The target is a response regulatory domain-containing protein from Chloroflexota, possibly just one domain of it. The site spans a strand edge, a neighbouring helix and nearby loops, and the starting design was a helical minibinder of 71 residues.

Target sequence: MVAWNSSGANKMQNILVISKDEEMLNVWTTFFREKNYQVICEKNPNEGLQTSRLLTPALIIIDLDLSQSEYLEFCRQIRSTTNGSILVLASKNNESDISNYYQVGADELITKPVNPMAVLIKAITRLARQEWITPRKEVVQVHV

Starting binder: PSVEEDKREYRRLVRENPEKLKEFLRMFNRLHETEDEEEKKERLEEVKRFLRENPAVARIYELYRELRRRQ

A model of the two together, with the target as the first chain:
């Protein structure tokens, strides 16, 4: 029998980044690794969705080049996989677009083009709020 | 499907697939215990492949997640 155990608030938490933008990814991964998060990167939306189902990350950053309707559907699917924070990077957002993203479950919407540090600030704020109110992880034993 | 139908399907699939479910649970726990990011990525892909090759276990995991969410 094997059980996993979480004893540190920020040691086993995963950040999922779904993006093809390597420059921004390098900035984010460097920073989050220094803060003891495990960063998992996926370039394919379907793989990102499956990763979210399996790892239930504390934070998901979505930076894809999809039509708005495809993007909203993807955000809805991601929301269904986790209670973690969802940050969406999207282009050309009017007020109706912004409302639609929040309705499908995004926690933050960031309009591209964006400074990678601006993304980091929002991510840190969301993670800090989660640490303040998020219950500690518990040991789960699975008996088959 | 109702919660009761999902519980019946869950129990049936668990009963019918004990060895594959045990194998999945070992892989799943190992994945979550992994601290090295490159190793974790490899184990994540291994779990994804296992679920594709074992649809009964994939359904068990899906039902487990749904039933826990609904309590």

All structures and outcomes here were computed, and none was measured experimentally.

In the starting model, the binder's second, third and fourth helices surrounded a hydrophobic patch formed by target Leu54 and Leu55. On either side, binder Lys40 hydrogen-bonded to target Asn14 and Gln38, and binder Lys48 paired with target Glu42 and Glu47. Each candidate was made from, and compared with, the best design so far, called the baseline.

E35S left predicted affinity about level, and the baseline stayed. Binder Glu35, in the loop between the second and third helices, hydrogen-bonded to target Gln38 through its backbone. Serine did the same, which probably explains why the side chain mattered little, although some packing shifted near the target's termini.

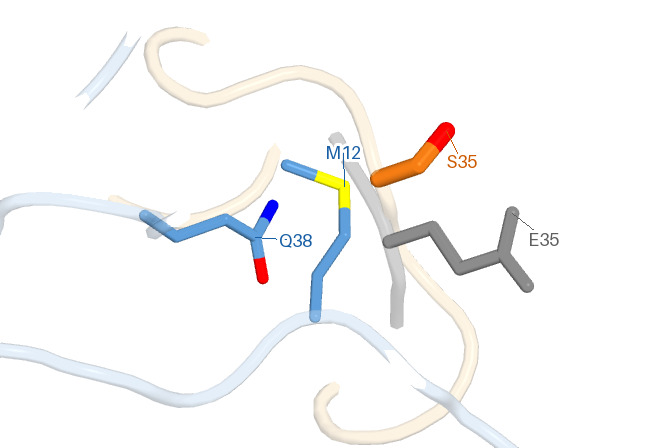
E35S near target Met12 and Gln38, with the old side chain gray, the new one orange and target residues blue. In every panel, a dashed line is a polar contact in that particular model; only those that persist from model to model count as bonds in the text.

With L51E, predicted affinity fell sharply. Leu51, on the binder's third helix, had only grazed target Leu54, yet the candidate could not be placed reliably on the target. A carboxylate beside that hydrophobic patch may be costly to desolvate, or the leucine may have supported the binder's own fold.

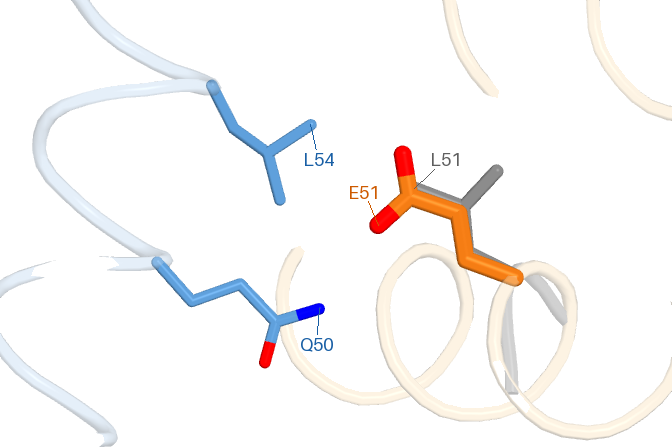
L51E overlaid on the baseline pose, beside target Gln50 and Leu54.

L44F+L51V was expected to reduce affinity greatly. Binder Leu44, also on the third helix, had nestled against target Thr51, Leu54 and Leu55, and no dependable binding mode remained. The phenyl ring may have crowded that space, but shortening binder Leu51 could also have contributed.

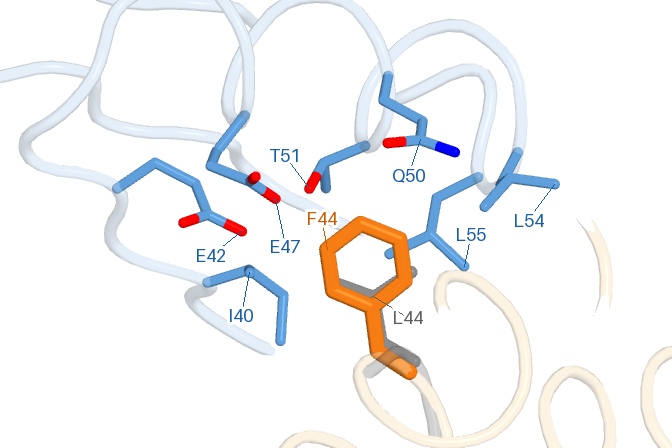
L44F overlaid on the baseline pose, facing target Thr51, Leu54 and Leu55.

F28V+H32F+K40H brought a steep fall in predicted affinity. On the binder's second helix, Phe28 had rested against target Trp4 and Leu54, while His32 bonded to the target's Leu54 backbone. Valine offers less surface, phenylalanine cannot donate that bond, and histidine lacks the reach with which binder Lys40 met target Asn14 and Gln38. The new pose was uncertain, and any of these could have mattered.

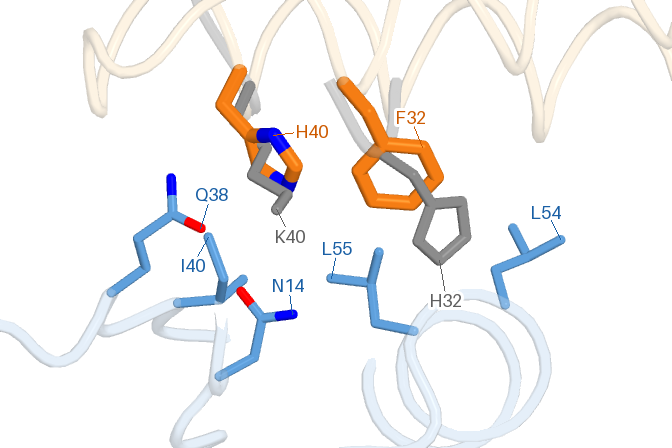
H32F+K40H overlaid on the baseline pose, with target Asn14, Gln38, Leu54 and Leu55.

Predicted affinity dropped heavily with E33F+E45R. Binder Glu33, on the second helix, had no lasting target contact, while binder Glu45, on the third, lay near target Glu42 and Glu47. Arginine might have relieved that repulsion, but no convincing complex emerged. The contacts did not explain the loss.

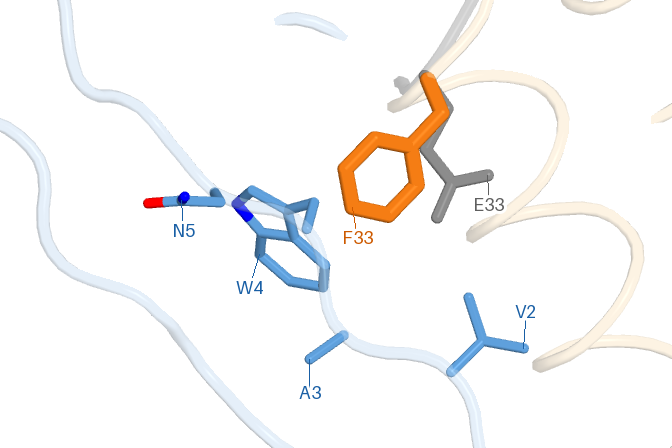
E33F overlaid on the baseline pose, near target Val2, Trp4 and Asn5.

E33W+K41Y+K48T lowered predicted affinity by a wide margin. Binder Lys41 had formed a salt bridge with target Glu42, and binder Lys48 with both Glu42 and Glu47. Taking two positive charges off the third helix plausibly explains why the binder found no settled position, although the new tryptophan cannot be ruled out.

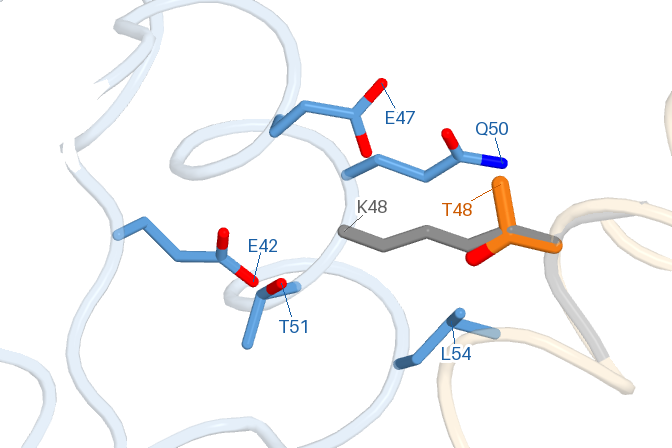
K48T overlaid on the baseline pose, opposite target Glu42, Glu47 and Thr51.

R65H was expected to reduce affinity. From the fourth helix, binder Arg65 had lain against target Arg53 and hydrogen-bonded to the backbones of target Arg53 and Thr81. The shorter histidine scarcely reached Arg53. Binder Tyr61 gained packing there, apparently too little to replace the lost bonds.

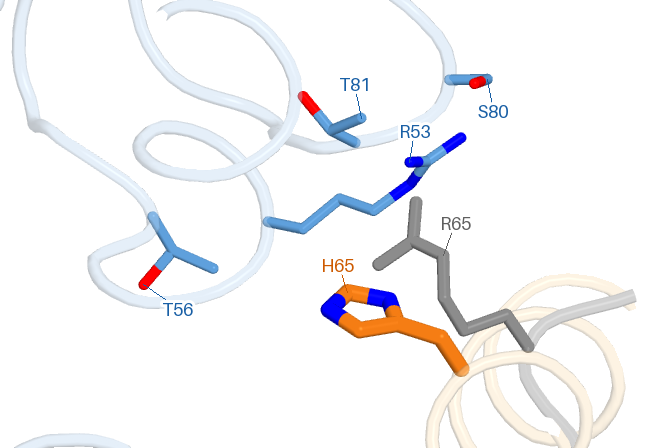
R65H with target Arg53, Ser80 and Thr81.

For P18E+E33V+L51F, predicted affinity fell. On the binder's second helix, Glu18 was no more engaged than the proline had been, and Val33 only brushed target Ala9. Binder Phe51 made fuller contact with target Leu54, but binder Phe28 lost target Trp4 and binder Lys40 lost its bond to target Asn14. Those losses may have outweighed the local gain.

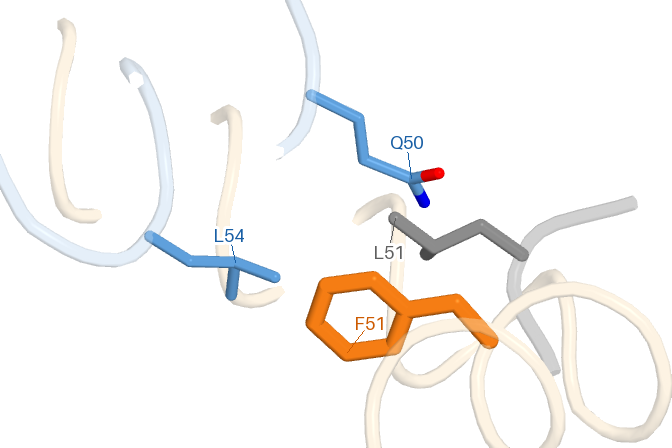
L51F beside target Gln50 and Leu54.

V3D+L21F+V47I caused a large drop in predicted affinity and left the docking unresolved. Binder Val3 and Leu21, on the first and second helices, had no persistent target partners, whereas binder Val47 sat against target Leu54. Isoleucine might have overfilled that spot, but its effect could not be separated from the others.

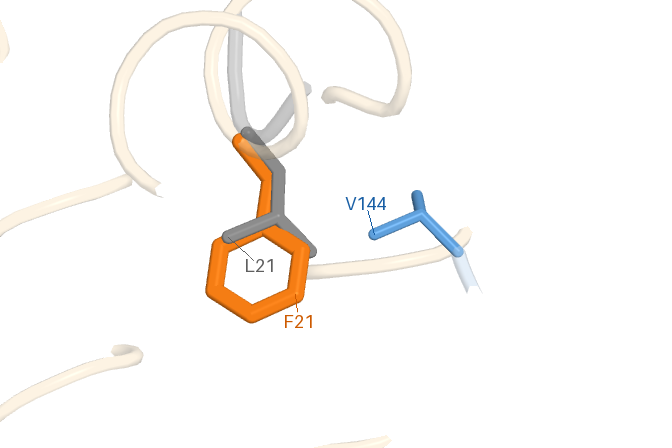
L21F overlaid on the baseline pose, near target Val144.

Y61F lowered predicted affinity. On the fourth helix, binder Tyr61 had touched target Leu54 and hydrogen-bonded to the backbone of target Arg53. Phenylalanine keeps the ring but lacks the hydroxyl, so in this baseline that bond may have helped position the binder. The new pose was too uncertain to confirm it.

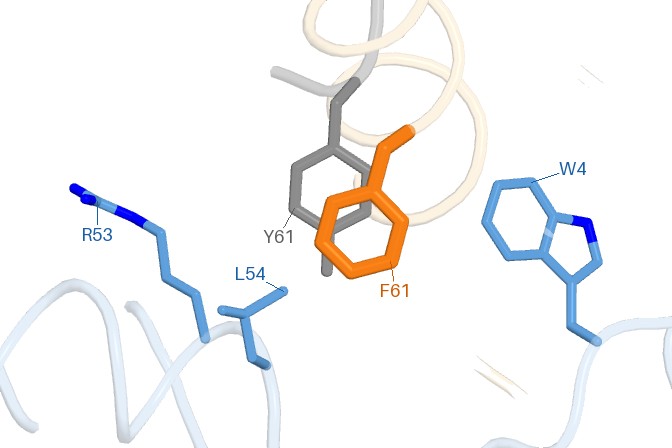
Y61F among target Trp4, Arg53 and Leu54.

K40Q+K41N+Y61E was expected to reduce affinity. Binder Gln40 still bonded to target Asn14 and now touched Met12 and Leu55, but gave up Gln38. Binder Asn41 could not keep the salt bridge to target Glu42. Binder Glu61 paired with target Arg53 and touched Trp4, at the cost of the tyrosine's backbone bond and Leu54 packing. The new contacts seemingly did not repay the old.

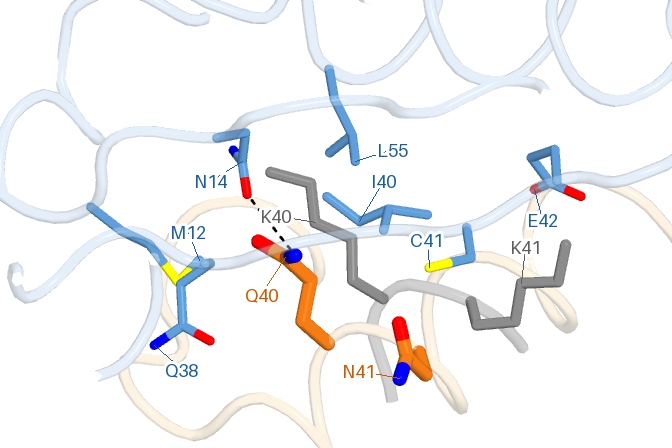
K40Q+K41N with target Met12, Asn14, Gln38 and Glu42.

K48T alone sent predicted affinity far down, with no trustworthy pose. Besides its salt bridges to target Glu42 and Glu47, binder Lys48 had lain along target Gln50 and Thr51 and bonded to Thr51 and the Glu47 backbone. Threonine is short, neutral and less suited to a helix, so it probably could not sustain this network.

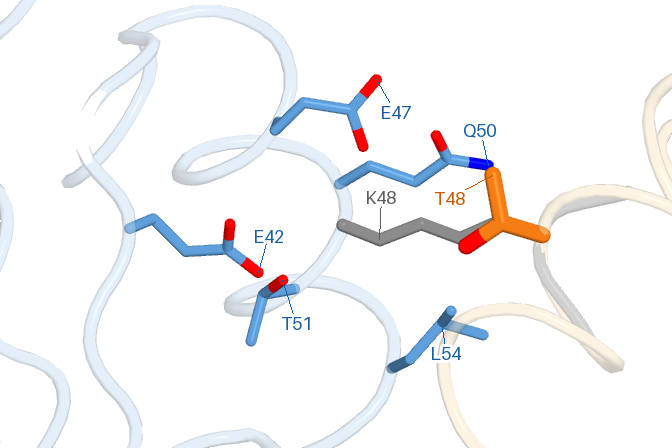
K48T overlaid on the baseline pose, with target Glu42, Glu47, Gln50 and Thr51.

With N29L+D36Q, predicted affinity fell steeply and the complex became ill-defined. Binder Asn29, on the second helix, had made no consistent contact, and the binder's loop residue Asp36 only skimmed target Gln38. These contacts offered no explanation, though an aspartate just before a helix often caps it, a role glutamine fills poorly.

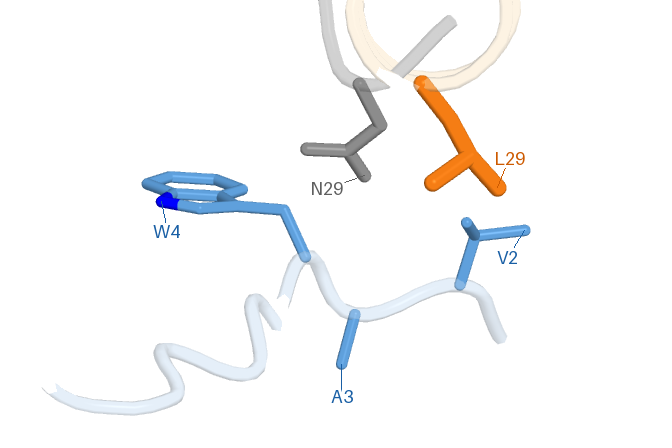
N29L overlaid on the baseline pose, near target Val2, Ala3 and Trp4.

H32Q+Y61F was expected to enhance affinity and became the baseline. Binder Gln32 kept the hydrogen bond to the target's Leu54 backbone while shedding histidine's contact with Leu55. Binder Phe61 lost the tyrosine's hydrogen bond but settled against target Trp4, Arg53 and Leu54. Because Y61F alone had been unfavorable, H32Q made the difference in that background, perhaps because a flexible donor let the ring seat better. H32Q was not tried alone.

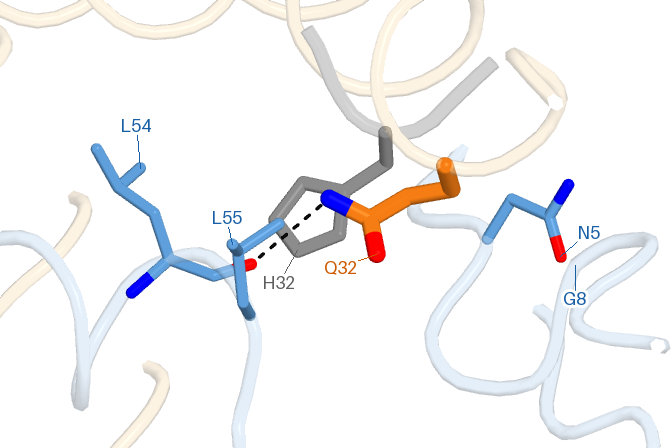
H32Q beside target Leu54 and Leu55.

Predicted affinity rose with E37S, which was carried forward. At the start of the third helix, binder Glu37 had formed a salt bridge with target Arg33, whereas serine made only light contact with Arg33 and the strand edge. Meanwhile, the backbone of binder Thr34 gained a bond to target Gln38, and binder Lys41 engaged target Glu42 and the Cys41 backbone. The smaller side chain may have let the helix fit the strand more closely.

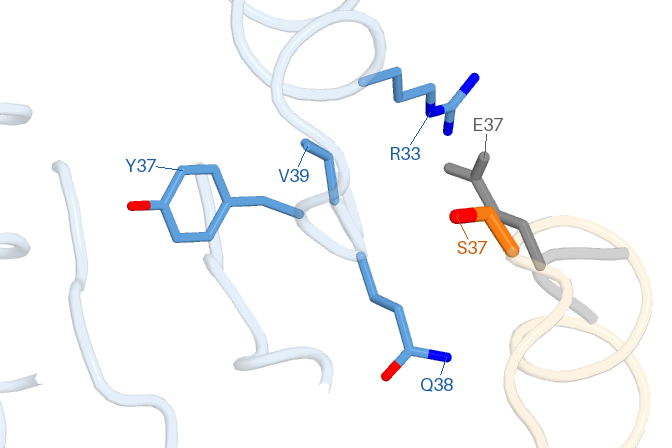
E37S with target Arg33, Tyr37, Gln38 and Val39.

P1S+L21F+L25K raised predicted affinity, and all three substitutions joined the baseline. The binder's first residue had no regular target contact either way. On the second helix, Phe21 met target Trp4 as leucine had, while Lys25 retained target Val2 and Trp4 but not Val142. Aromatic packing on the tryptophan could have helped, though the contacts showed no clear gain and no substitution was isolated. L21F had also appeared in a much poorer candidate, so it was no guarantee of improvement.

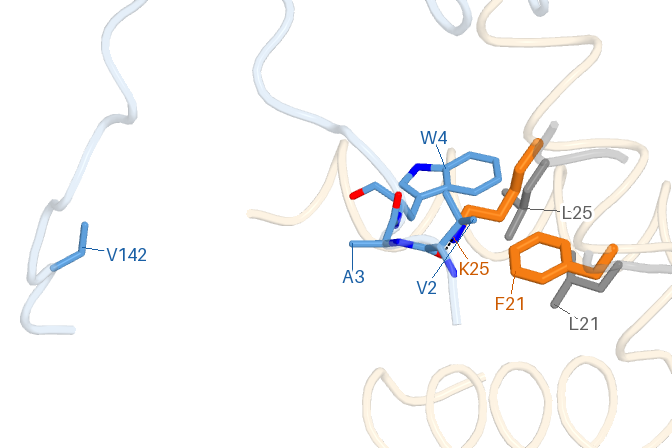
L21F+L25K near target Val2, Trp4 and Val142.

E35D+K48R was expected to reduce affinity. Binder Asp35 preserved the backbone bond to target Gln38. Binder Arg48 still paired with target Glu42 and bonded to Thr51, but lost both the salt bridge and the backbone bond to target Glu47. That makes K48R the likelier cause, with the broad guanidinium group perhaps fitting less well than lysine's compact amine.

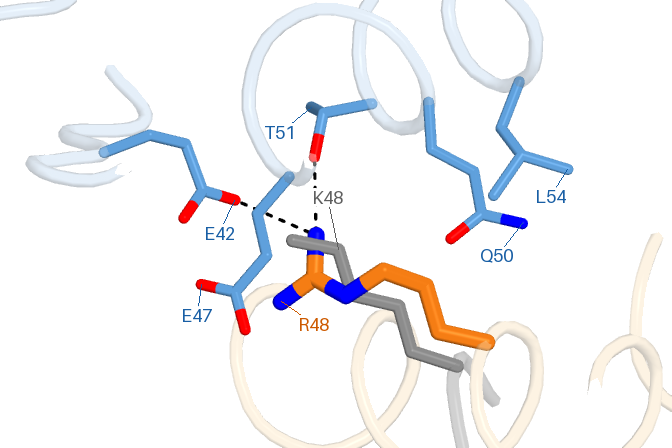
K48R facing target Glu42, Glu47 and Thr51.

A large fall in predicted affinity followed T34Q+K48D+R65Y, and no reliable arrangement was found. Binder Thr34 had bonded to target Gln38 through its backbone, and binder Arg65 had leaned on target Arg53 despite their like charges. Placing binder Asp48 opposite target Glu42 and Glu47 was the most obvious liability, though the other substitutions may have added to it.

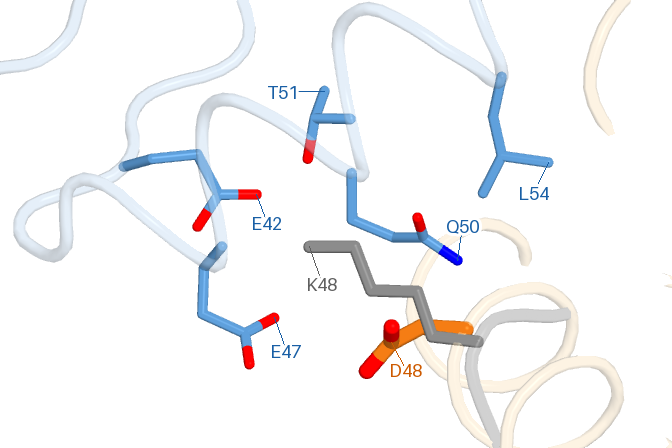
K48D overlaid on the baseline pose, opposite target Glu42 and Glu47.

Q32M+K40R+K48R was expected to reduce affinity severely, and its binding geometry was unclear. Methionine cannot reproduce binder Gln32's side-chain bond to the target's Leu54 backbone. The arginines conserved charge but may have been too bulky for the lysine networks around target Asn14 and Gln38 on one side and Glu42 and Glu47 on the other.

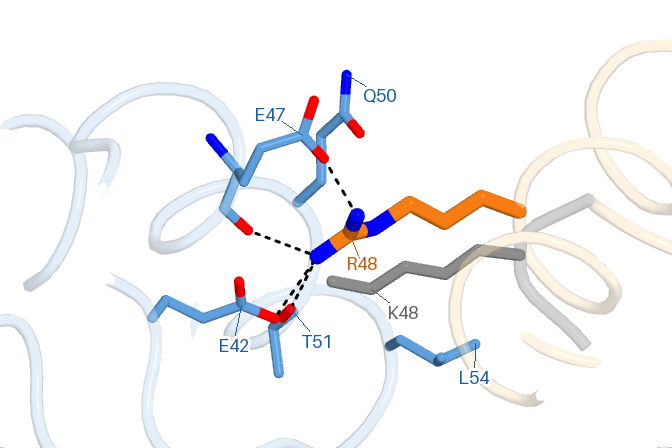
K48R with target Glu42, Glu47, Gln50 and Thr51.

The best design overall carried P1S+L21F+L25K+H32Q+E37S+Y61F. Its predicted affinity was far above that of the start, and its interface was modelled with confidence.

Final binder: SSVEEDKREYRRLVRENPEKFKEFKRMFNRLQETEDSEEKKERLEEVKRFLRENPAVARIFELYRELRRRQ

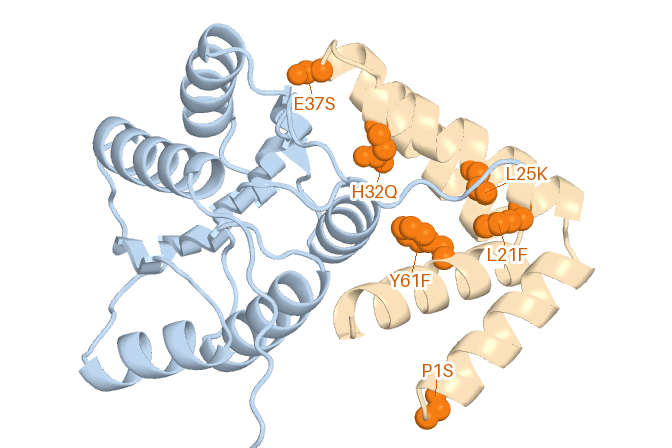
The final complex, with the target pale blue, the binder pale orange and side chains that differ from the start as orange spheres.

The predictions favored a hydrophobic centre, with binder Phe28, Leu31, Leu44, Val47 and Phe61 covering target Leu54 and Leu55. Next to it, binder Phe21, Phe24, Lys25, Phe61 and Tyr64 gave target Trp4 a largely aromatic surround. Phe61 was favored together with Gln32, a hydrogen-bond donor to the target's Leu54 backbone.

Around that centre, the models preferred lysines at binder position 40 for target Asn14 and Gln38, at 41 for target Glu42 and, most clearly, at 48 for target Glu42, Glu47 and Thr51. The binder backbone at 34 and 35 held target Gln38. A small polar residue suited binder position 37: in the final model, serine bonded to target Arg33 and the Val39 backbone, while binder Glu38 supplied the salt bridge to Arg33.

The predictions argued against replacing binder Lys48, putting an acid at binder position 51 or shortening binder Arg65 to histidine. Extra bulk at binder positions 44 and 47 also looked risky, although that evidence came only from combined substitutions.